Q: What is the target, and where does the binder sit?

A: It is a CBS domain-containing protein from Rhizobium, possibly just one domain of it. The site spans a helical stretch, neighbouring strands and loops near both ends of the chain. Every structure and effect here comes from prediction, with no binding measured.

Q: The target is: MDDAQKTNKPLQTVTRGTFANDVLEIMQRENVSIVVVVDTGAIIGTVTDRDIAMKCLLSGKLPGAITAFDVMTLQPDGCIGKAMRRAELHIME

The starting design, a 69-residue minibinder, is: SVREFFKAEMEETEKILRVDLRIFFKRKAKKYKIKLSDKKIERKIEIVLAEFRKDFKEFEEKVIKALNQ

Folding the sequences together gives this model.
Amino acid sequence: MDDAQKTNKPLQTVTRGTFANDVLEIMQRENVSIVVVVDTGAIIGTVTDRDIAMKCLLSGKLPGAITAFDVMTLQPDGCIGKAMRRAELHIME
Amino acid sequence: SVREFFKAEMEETEKILRVDLRIFFKRKAKKYKIKLSDKKIERKIEIVLAEFRKDFKEFEEKVIKALNQ
């Protein structure tokens, strides 16, 4: 699939400390269901509207009381951490 | 564009990772008393970076798929 022809919505980013209600406002305003969470120049995860809904409903916490970090699906730290674990495997080769 | 954002983030992360990997391999060579030439270290770094790029691309595709739903 040609990515230039299929991606019409701008990607939204938030910081880890962005409250979930503010993330929802961005999603509504920009008509998106996913945002990327960045911290200190690195992508650390994603938040969907489903993430926020499920975490709030299951925990009983209000969206104004929890942050993007609390509700995000971790992009595994994951790429760097996995890279460092793989580097261990290459020491003796 | 979204693709351009991910490309820029991958390249920036790769620059940081390259430095960290070089330090990692030099420290491990010293710790285990292994002779790793600079050329050998750079080869190992490039292998790991290729694996990183693949993992990052898989993450990018998942986000783009979700964004288009």
């Amino acid at each position: 699939m040609d990515d230039a022809q299929k991606t019409n919505k701008p990607l939204q980013t938030v910081t880890r400390g962005t409250f979930a209600n503010d993330v929802l406002e961005i999603m509504q305003r920009e008509n998106v269901s996913i945002v990327v969470v960045v911290d200190t120049g690195a992508i650390i995860g994603t938040v969907t509207d489903r993430d926020i809904a499920m975490k709030c409903l299951l925990s009983g916490k209000l969206p104004g009381a929890i942050t993007a970090f609390d509700v995000m699906t971790l992009q595994p730290d994951g790429c760097i951490g996995k890279a460092m674990r793989r580097a261990e495997l290459h020491i003796m080769e | 564009s979204v693709r351009e954002f991910f490309k820029a983030e991958m390249e920036e992360t790769e620059k940081i990772l390259r430095v960290d990997l070089r330090i990692f391999f030099k420290r491990k060579a010293k710790k285990y008393k292994i002779k790793l030439s600079d050329k050998k270290i750079e080869r190992k770094i490039e292998i790991v970076l290729a694996e990183f790029r693949k993992d990052f691309k898989e993450f990018e595709e998942k986000v783009i798929k979700a964004l288009n739903q």

Each step makes substitutions in the working design, the best binder so far. How would binding shift with K44L, F59W and N68H?

A: It would likely weaken. The binder's K44 hydrogen-bonds to the backbone of target H90 and E93, which leucine's side chain cannot do. W59 keeps phenylalanine's partners and H68 stays peripheral, so those lost bonds are a plausible cause, along with lost packing around target I91.

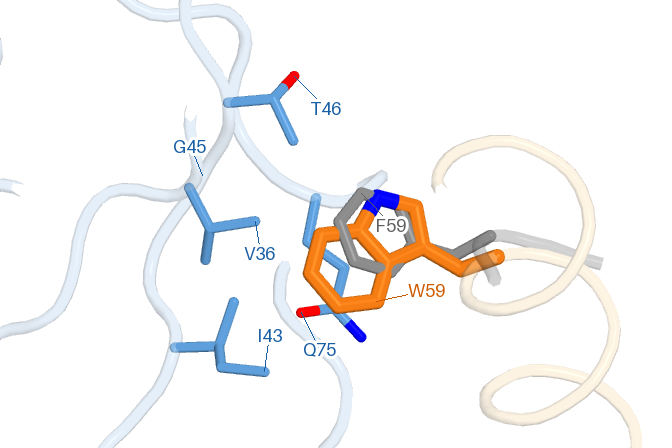
F59W beside target I43, T46 and Q75, with the old side chain gray, the new one orange and target residues blue. The close-ups each come from a single predicted structure, whose polar contacts are dashed; the discussion ignores those that don't recur across predictions.

Q: Does a variant with I34M and V63Q retain less affinity?

A: Yes, it is predicted to retain less. In the working design, binder I34 rests against target M92, and V63 skirts a largely hydrophobic patch that may not suit glutamine. The variant cannot be placed reliably, so this remains a guess.

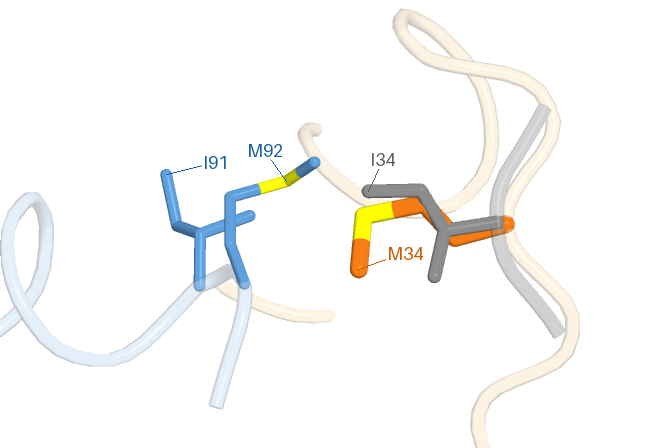
I34M near target I91 and M92, with the variant overlaid on the earlier design's pose.

Q: Do F52L and L67T bring about stronger binding?

A: No, predicted binding weakens. Binder F52 covers target C79, while L67 meets target V32 and I34. Smaller side chains may leave these surfaces exposed, though the new arrangement is uncertain.

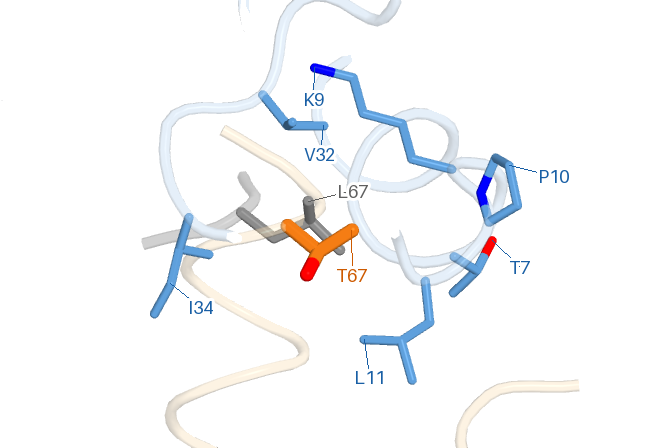
L67T near target L11, V32 and I34.

Q: Is the variant with L21R and K40Y a stronger binder?

A: No, it is predicted to be far weaker. Binder L21 lies against the target's hydrophobic M84, an awkward home for a charge, whereas K40 only grazes target E93. That makes arginine the likelier culprit, but no dependable pose confirms it.

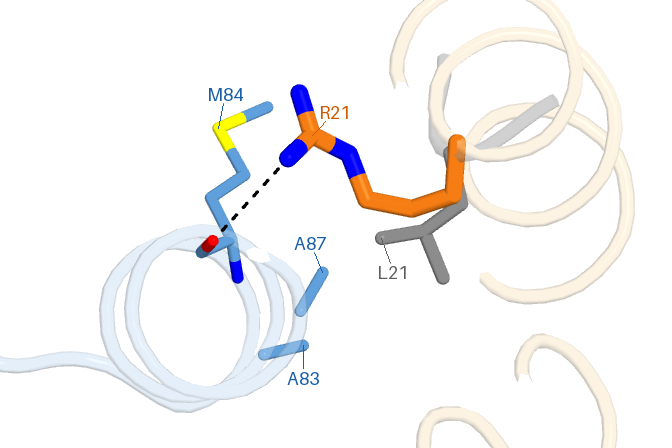
L21R near target A83, M84 and A87.

Q: How do E9Q and L67N change binding?

A: They boost predicted binding. Like the glutamate before it, binder Q9 leans on target I43, but its amide adds hydrogen bonds to the backbone of target G41 and I43. N67 gives up target V32, keeps I34, gains L11 and bonds to the K9 backbone. Both amides seem to suit exposed backbone beside hydrophobic side chains, and both enter the working design.

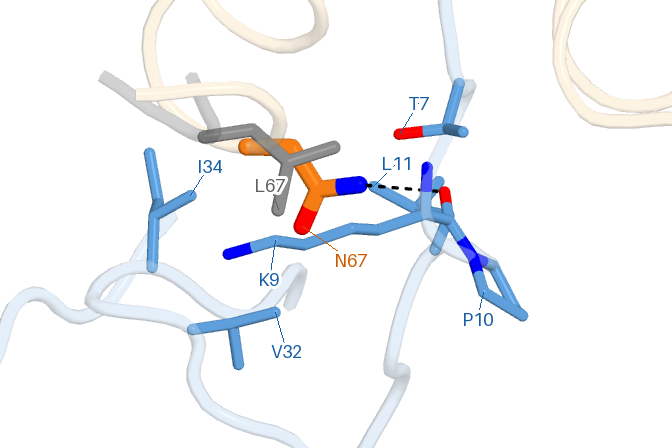
L67N among target K9, L11, V32 and I34.

Q: How would binding shift with Y32K, I34L and I47P?

A: It would probably weaken. The binder's contacts from these positions to target I91, M92 and H90, respectively, fade or vanish. Its K28 also loses a salt bridge to target E88, and K44 its bond to target E93. Proline may distort the second helix, loosening this whole end.

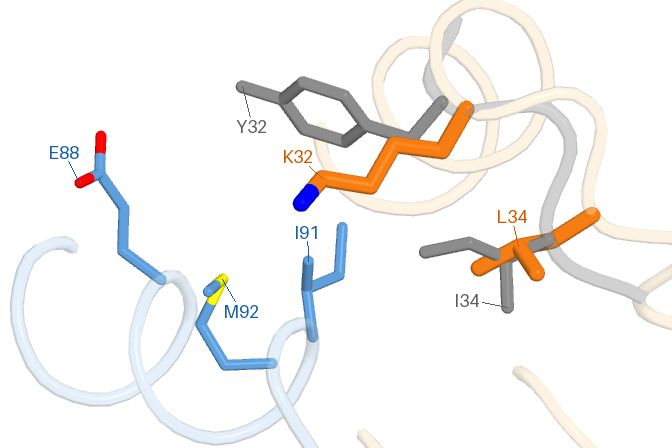
Y32K and I34L near target E88, I91 and M92.

Q: Does a variant with F5I, K44L, E51N and F56I retain less affinity?

A: Yes, far less is expected. The binder gives up rings that cover target L11 and I43 (F5) and C79 (F56), plus side chains that hydrogen-bond to target H90 (K44 and E51). The variant has no trustworthy placement, so these losses cannot be ranked.

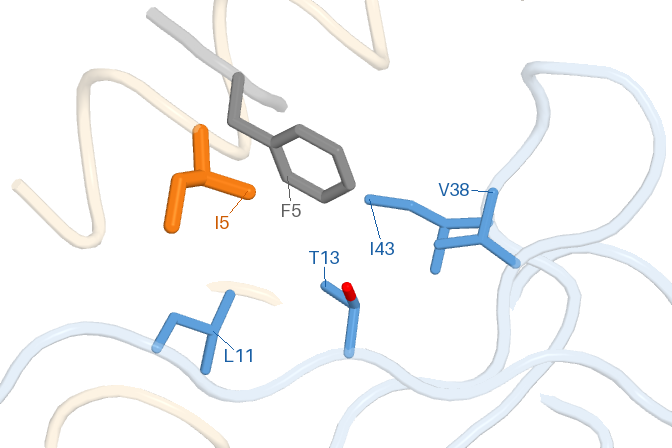
F5I near target L11, V38 and I43.

Q: Do D55K and N68A bring about stronger binding?

A: No, modelled binding weakens sharply. Binder D55 forms a salt bridge with target R86 and touches C79 and K82. Lysine abandons them for target D77, plausibly repelled by the positive charges. A68 loses only glancing contacts, so the charge reversal probably matters more.

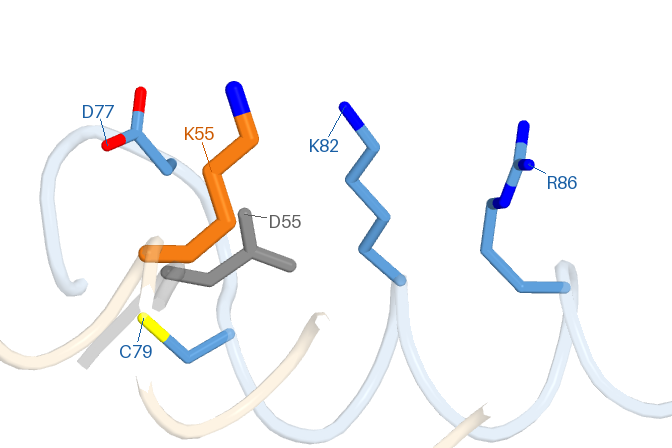
D55K among target D77, C79, K82 and R86.

Q: Is the variant with L17T, F24A, K44Y and F52I a stronger binder?

A: No, it is computed to be much weaker, with no clear pose. Binder F24 spans target M84, A87, E88 and I91, far more than alanine could cover. The other substitutions put at risk packing against target A83 and C79, and the backbone bonds made by binder K44.

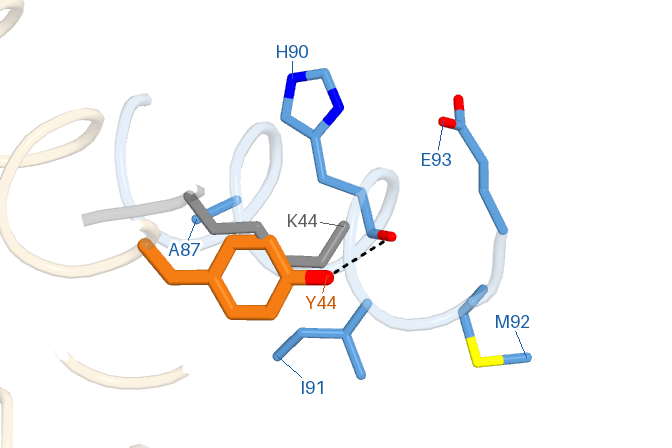
K44Y near target H90, I91 and E93.

Q: What do V48Y, F56L and N67Q do to binding?

A: They severely erode it in the prediction. Binder V48 fits against target A83, A87 and H90, where tyrosine may be too bulky. Leucine offers target C79 less surface, and glutamine may overshoot the target K9 backbone. These are inferences, as the pose is unresolved.

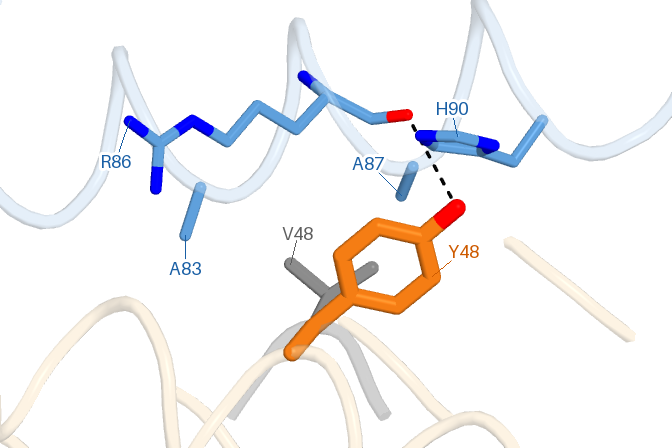
V48Y near target A83, A87 and H90.

Q: How would binding shift with V2I and F24P?

A: It would likely weaken greatly. Binder I2 still meets target L11, but P24 keeps only target M84 and A87, losing E88 and I91. Proline removes the ring and probably strains the first helix. A new salt bridge from binder R27 to target E88 does not appear to compensate.

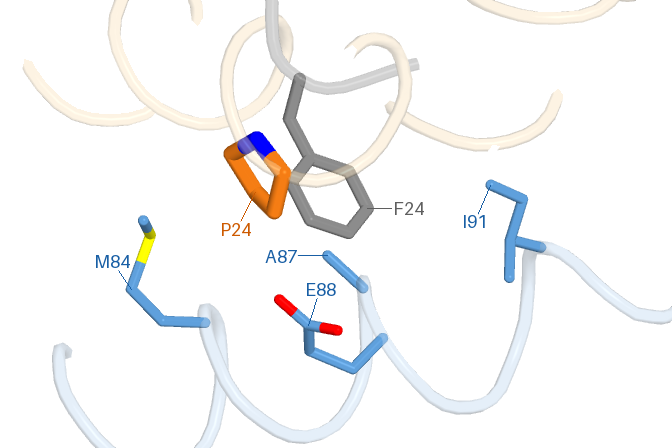
F24P beside target M84, A87, E88 and I91.

Q: Does a variant with F24I, F25Y and F59Y retain less affinity?

A: Yes, predicted affinity falls. Binder I24 no longer reaches target E88 or I91, Y25 also loses target I91, and Y59 loses target Q75. With binder Y32 slipping off too, the target's I91 loses its aromatic cover, a plausible cost.

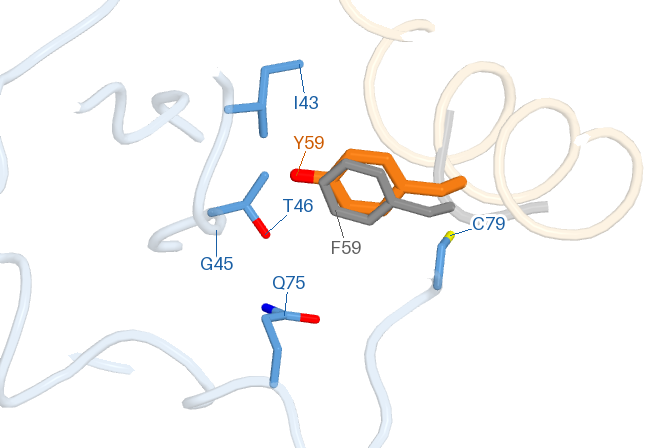
F59Y beside target I43, T46 and Q75.

Q: Do T13H, R18K and K31E bring about stronger binding?

A: Yes, stronger binding is predicted, and all three are carried forward. Binder position 13 trades target I80 for P76, whose ring can lie against histidine's. Positions 18 and 31 make no lasting contact before or after, and binder K28 loses its salt bridge to target E88. The contacts do not clearly explain the gain.

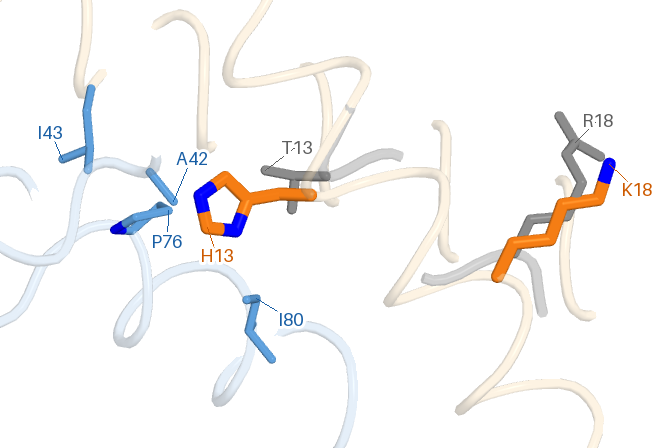
T13H and R18K, with target I43, P76 and I80.

Q: Is the variant with K40E, F59P, N67L and N68E a stronger binder?

A: No, it is expected to be far weaker. Binder P59 loses all of phenylalanine's packing against target I43, T46 and Q75, and may kink the helix. N67 and N68 both bond to the target K9 backbone in the working design. Their replacements do not, although L67 regains target V32 and I34. Position 40 stays clear of the target.

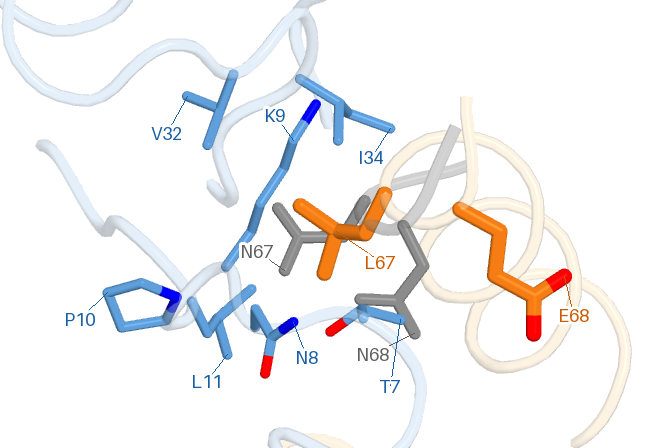
N67L and N68E near target K9, V32 and I34.

Q: How do F56L and F59Y change binding?

A: They erode predicted binding substantially. Binder F56 now rests on target P76, whereas leucine only brushes target C79. Y59 again loses target Q75, and binder H13 leaves target P76. Uncovering that proline may account for part of the drop.

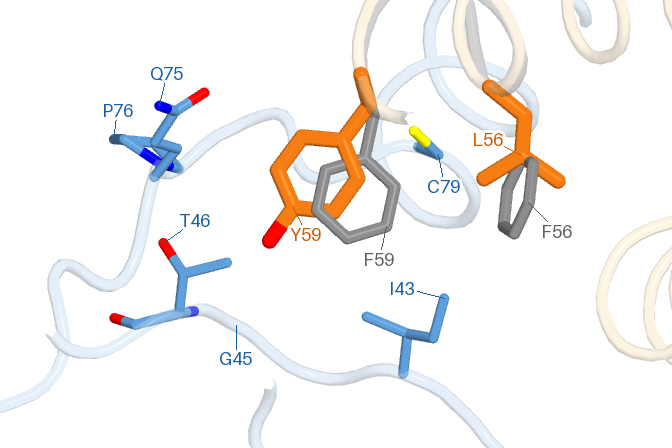
F56L and F59Y near target Q75, P76 and C79.

Q: How would binding shift with L36F, F56Y, F59Y and N68P?

A: It would probably weaken a great deal. Binder Y56 keeps target P76 and position 36 still just grazes target I91, but Y59 loses target I43. Binder Q9 loses its bond to target G41, and neither N67 nor P68 bonds to target K9. Proline may unsettle the end of the binder's helix.

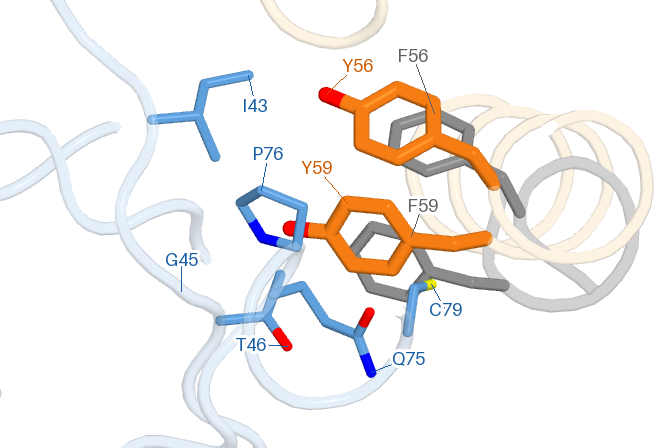
F56Y and F59Y near target I43, Q75 and P76.

Q: Does a variant with E12I, I34L, E51G and K62S retain less affinity?

A: No, it is predicted to hold more, and becomes the working design. Binder L34 keeps target M92 and adds I91. It made no steady contact alongside Y32K and I47P, so its fit seems to depend on its surroundings. G51 largely releases target R86, which binder V48 now touches. I12 skims target G41 and A42, S62 stays out of contact, and binder H13 gains a bond to the target I43 backbone. No single substitution can take the credit.

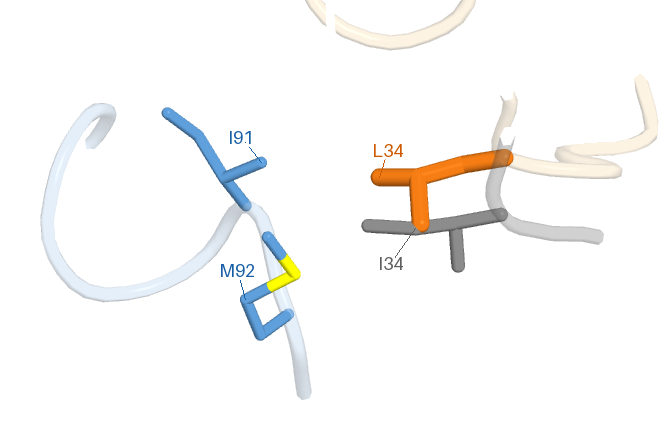
I34L beside target I91 and M92.

Q: Which design is best overall?

A: That last one, which is predicted to bind far better than the start and has a confidently modelled interface. It carries E9Q, E12I, T13H, R18K, K31E, I34L, E51G, K62S and L67N.

Its sequence is: SVREFFKAQMEIHEKILKVDLRIFFKRKAKEYKLKLSDKKIERKIEIVLAGFRKDFKEFEESVIKANNQ

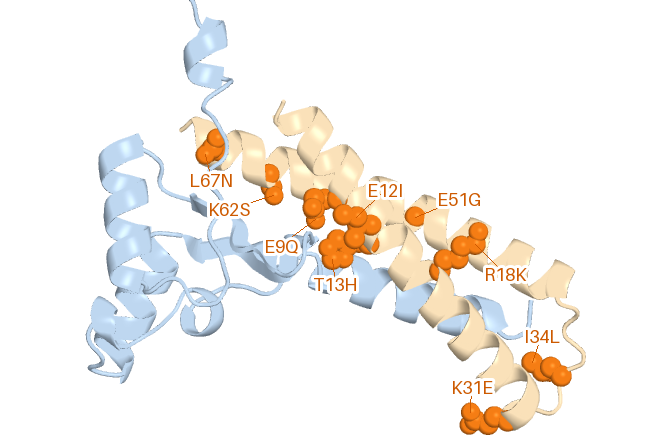
The whole final complex, with the target pale blue, the binder pale orange and side chains that differ from the start as orange spheres.

Q: What does this target want from a binder?

A: The predictions favor broad hydrophobic cover edged with hydrogen bonds to the target's backbone. Binder F5 and F6 cover target L11 and I43, while F56 and F59 sit around target P76. Binder L17, L21, F24, F25, Y32, L34, F52 and the compact V48 line the target from C79 to M92.

For polar contacts, they favor binder Q9 and H13 at the backbone of target G41 and I43, N67 and N68 at target K9, K44 at target H90 and E93, and an acidic D55 facing target R86.

They disfavor prolines in the binder's helices, smaller replacements for its interface rings, positive charge at 21 or 55, bulk at 48 and tyrosine at 59. Since substitutions always come in groups, each of these preferences is an inference.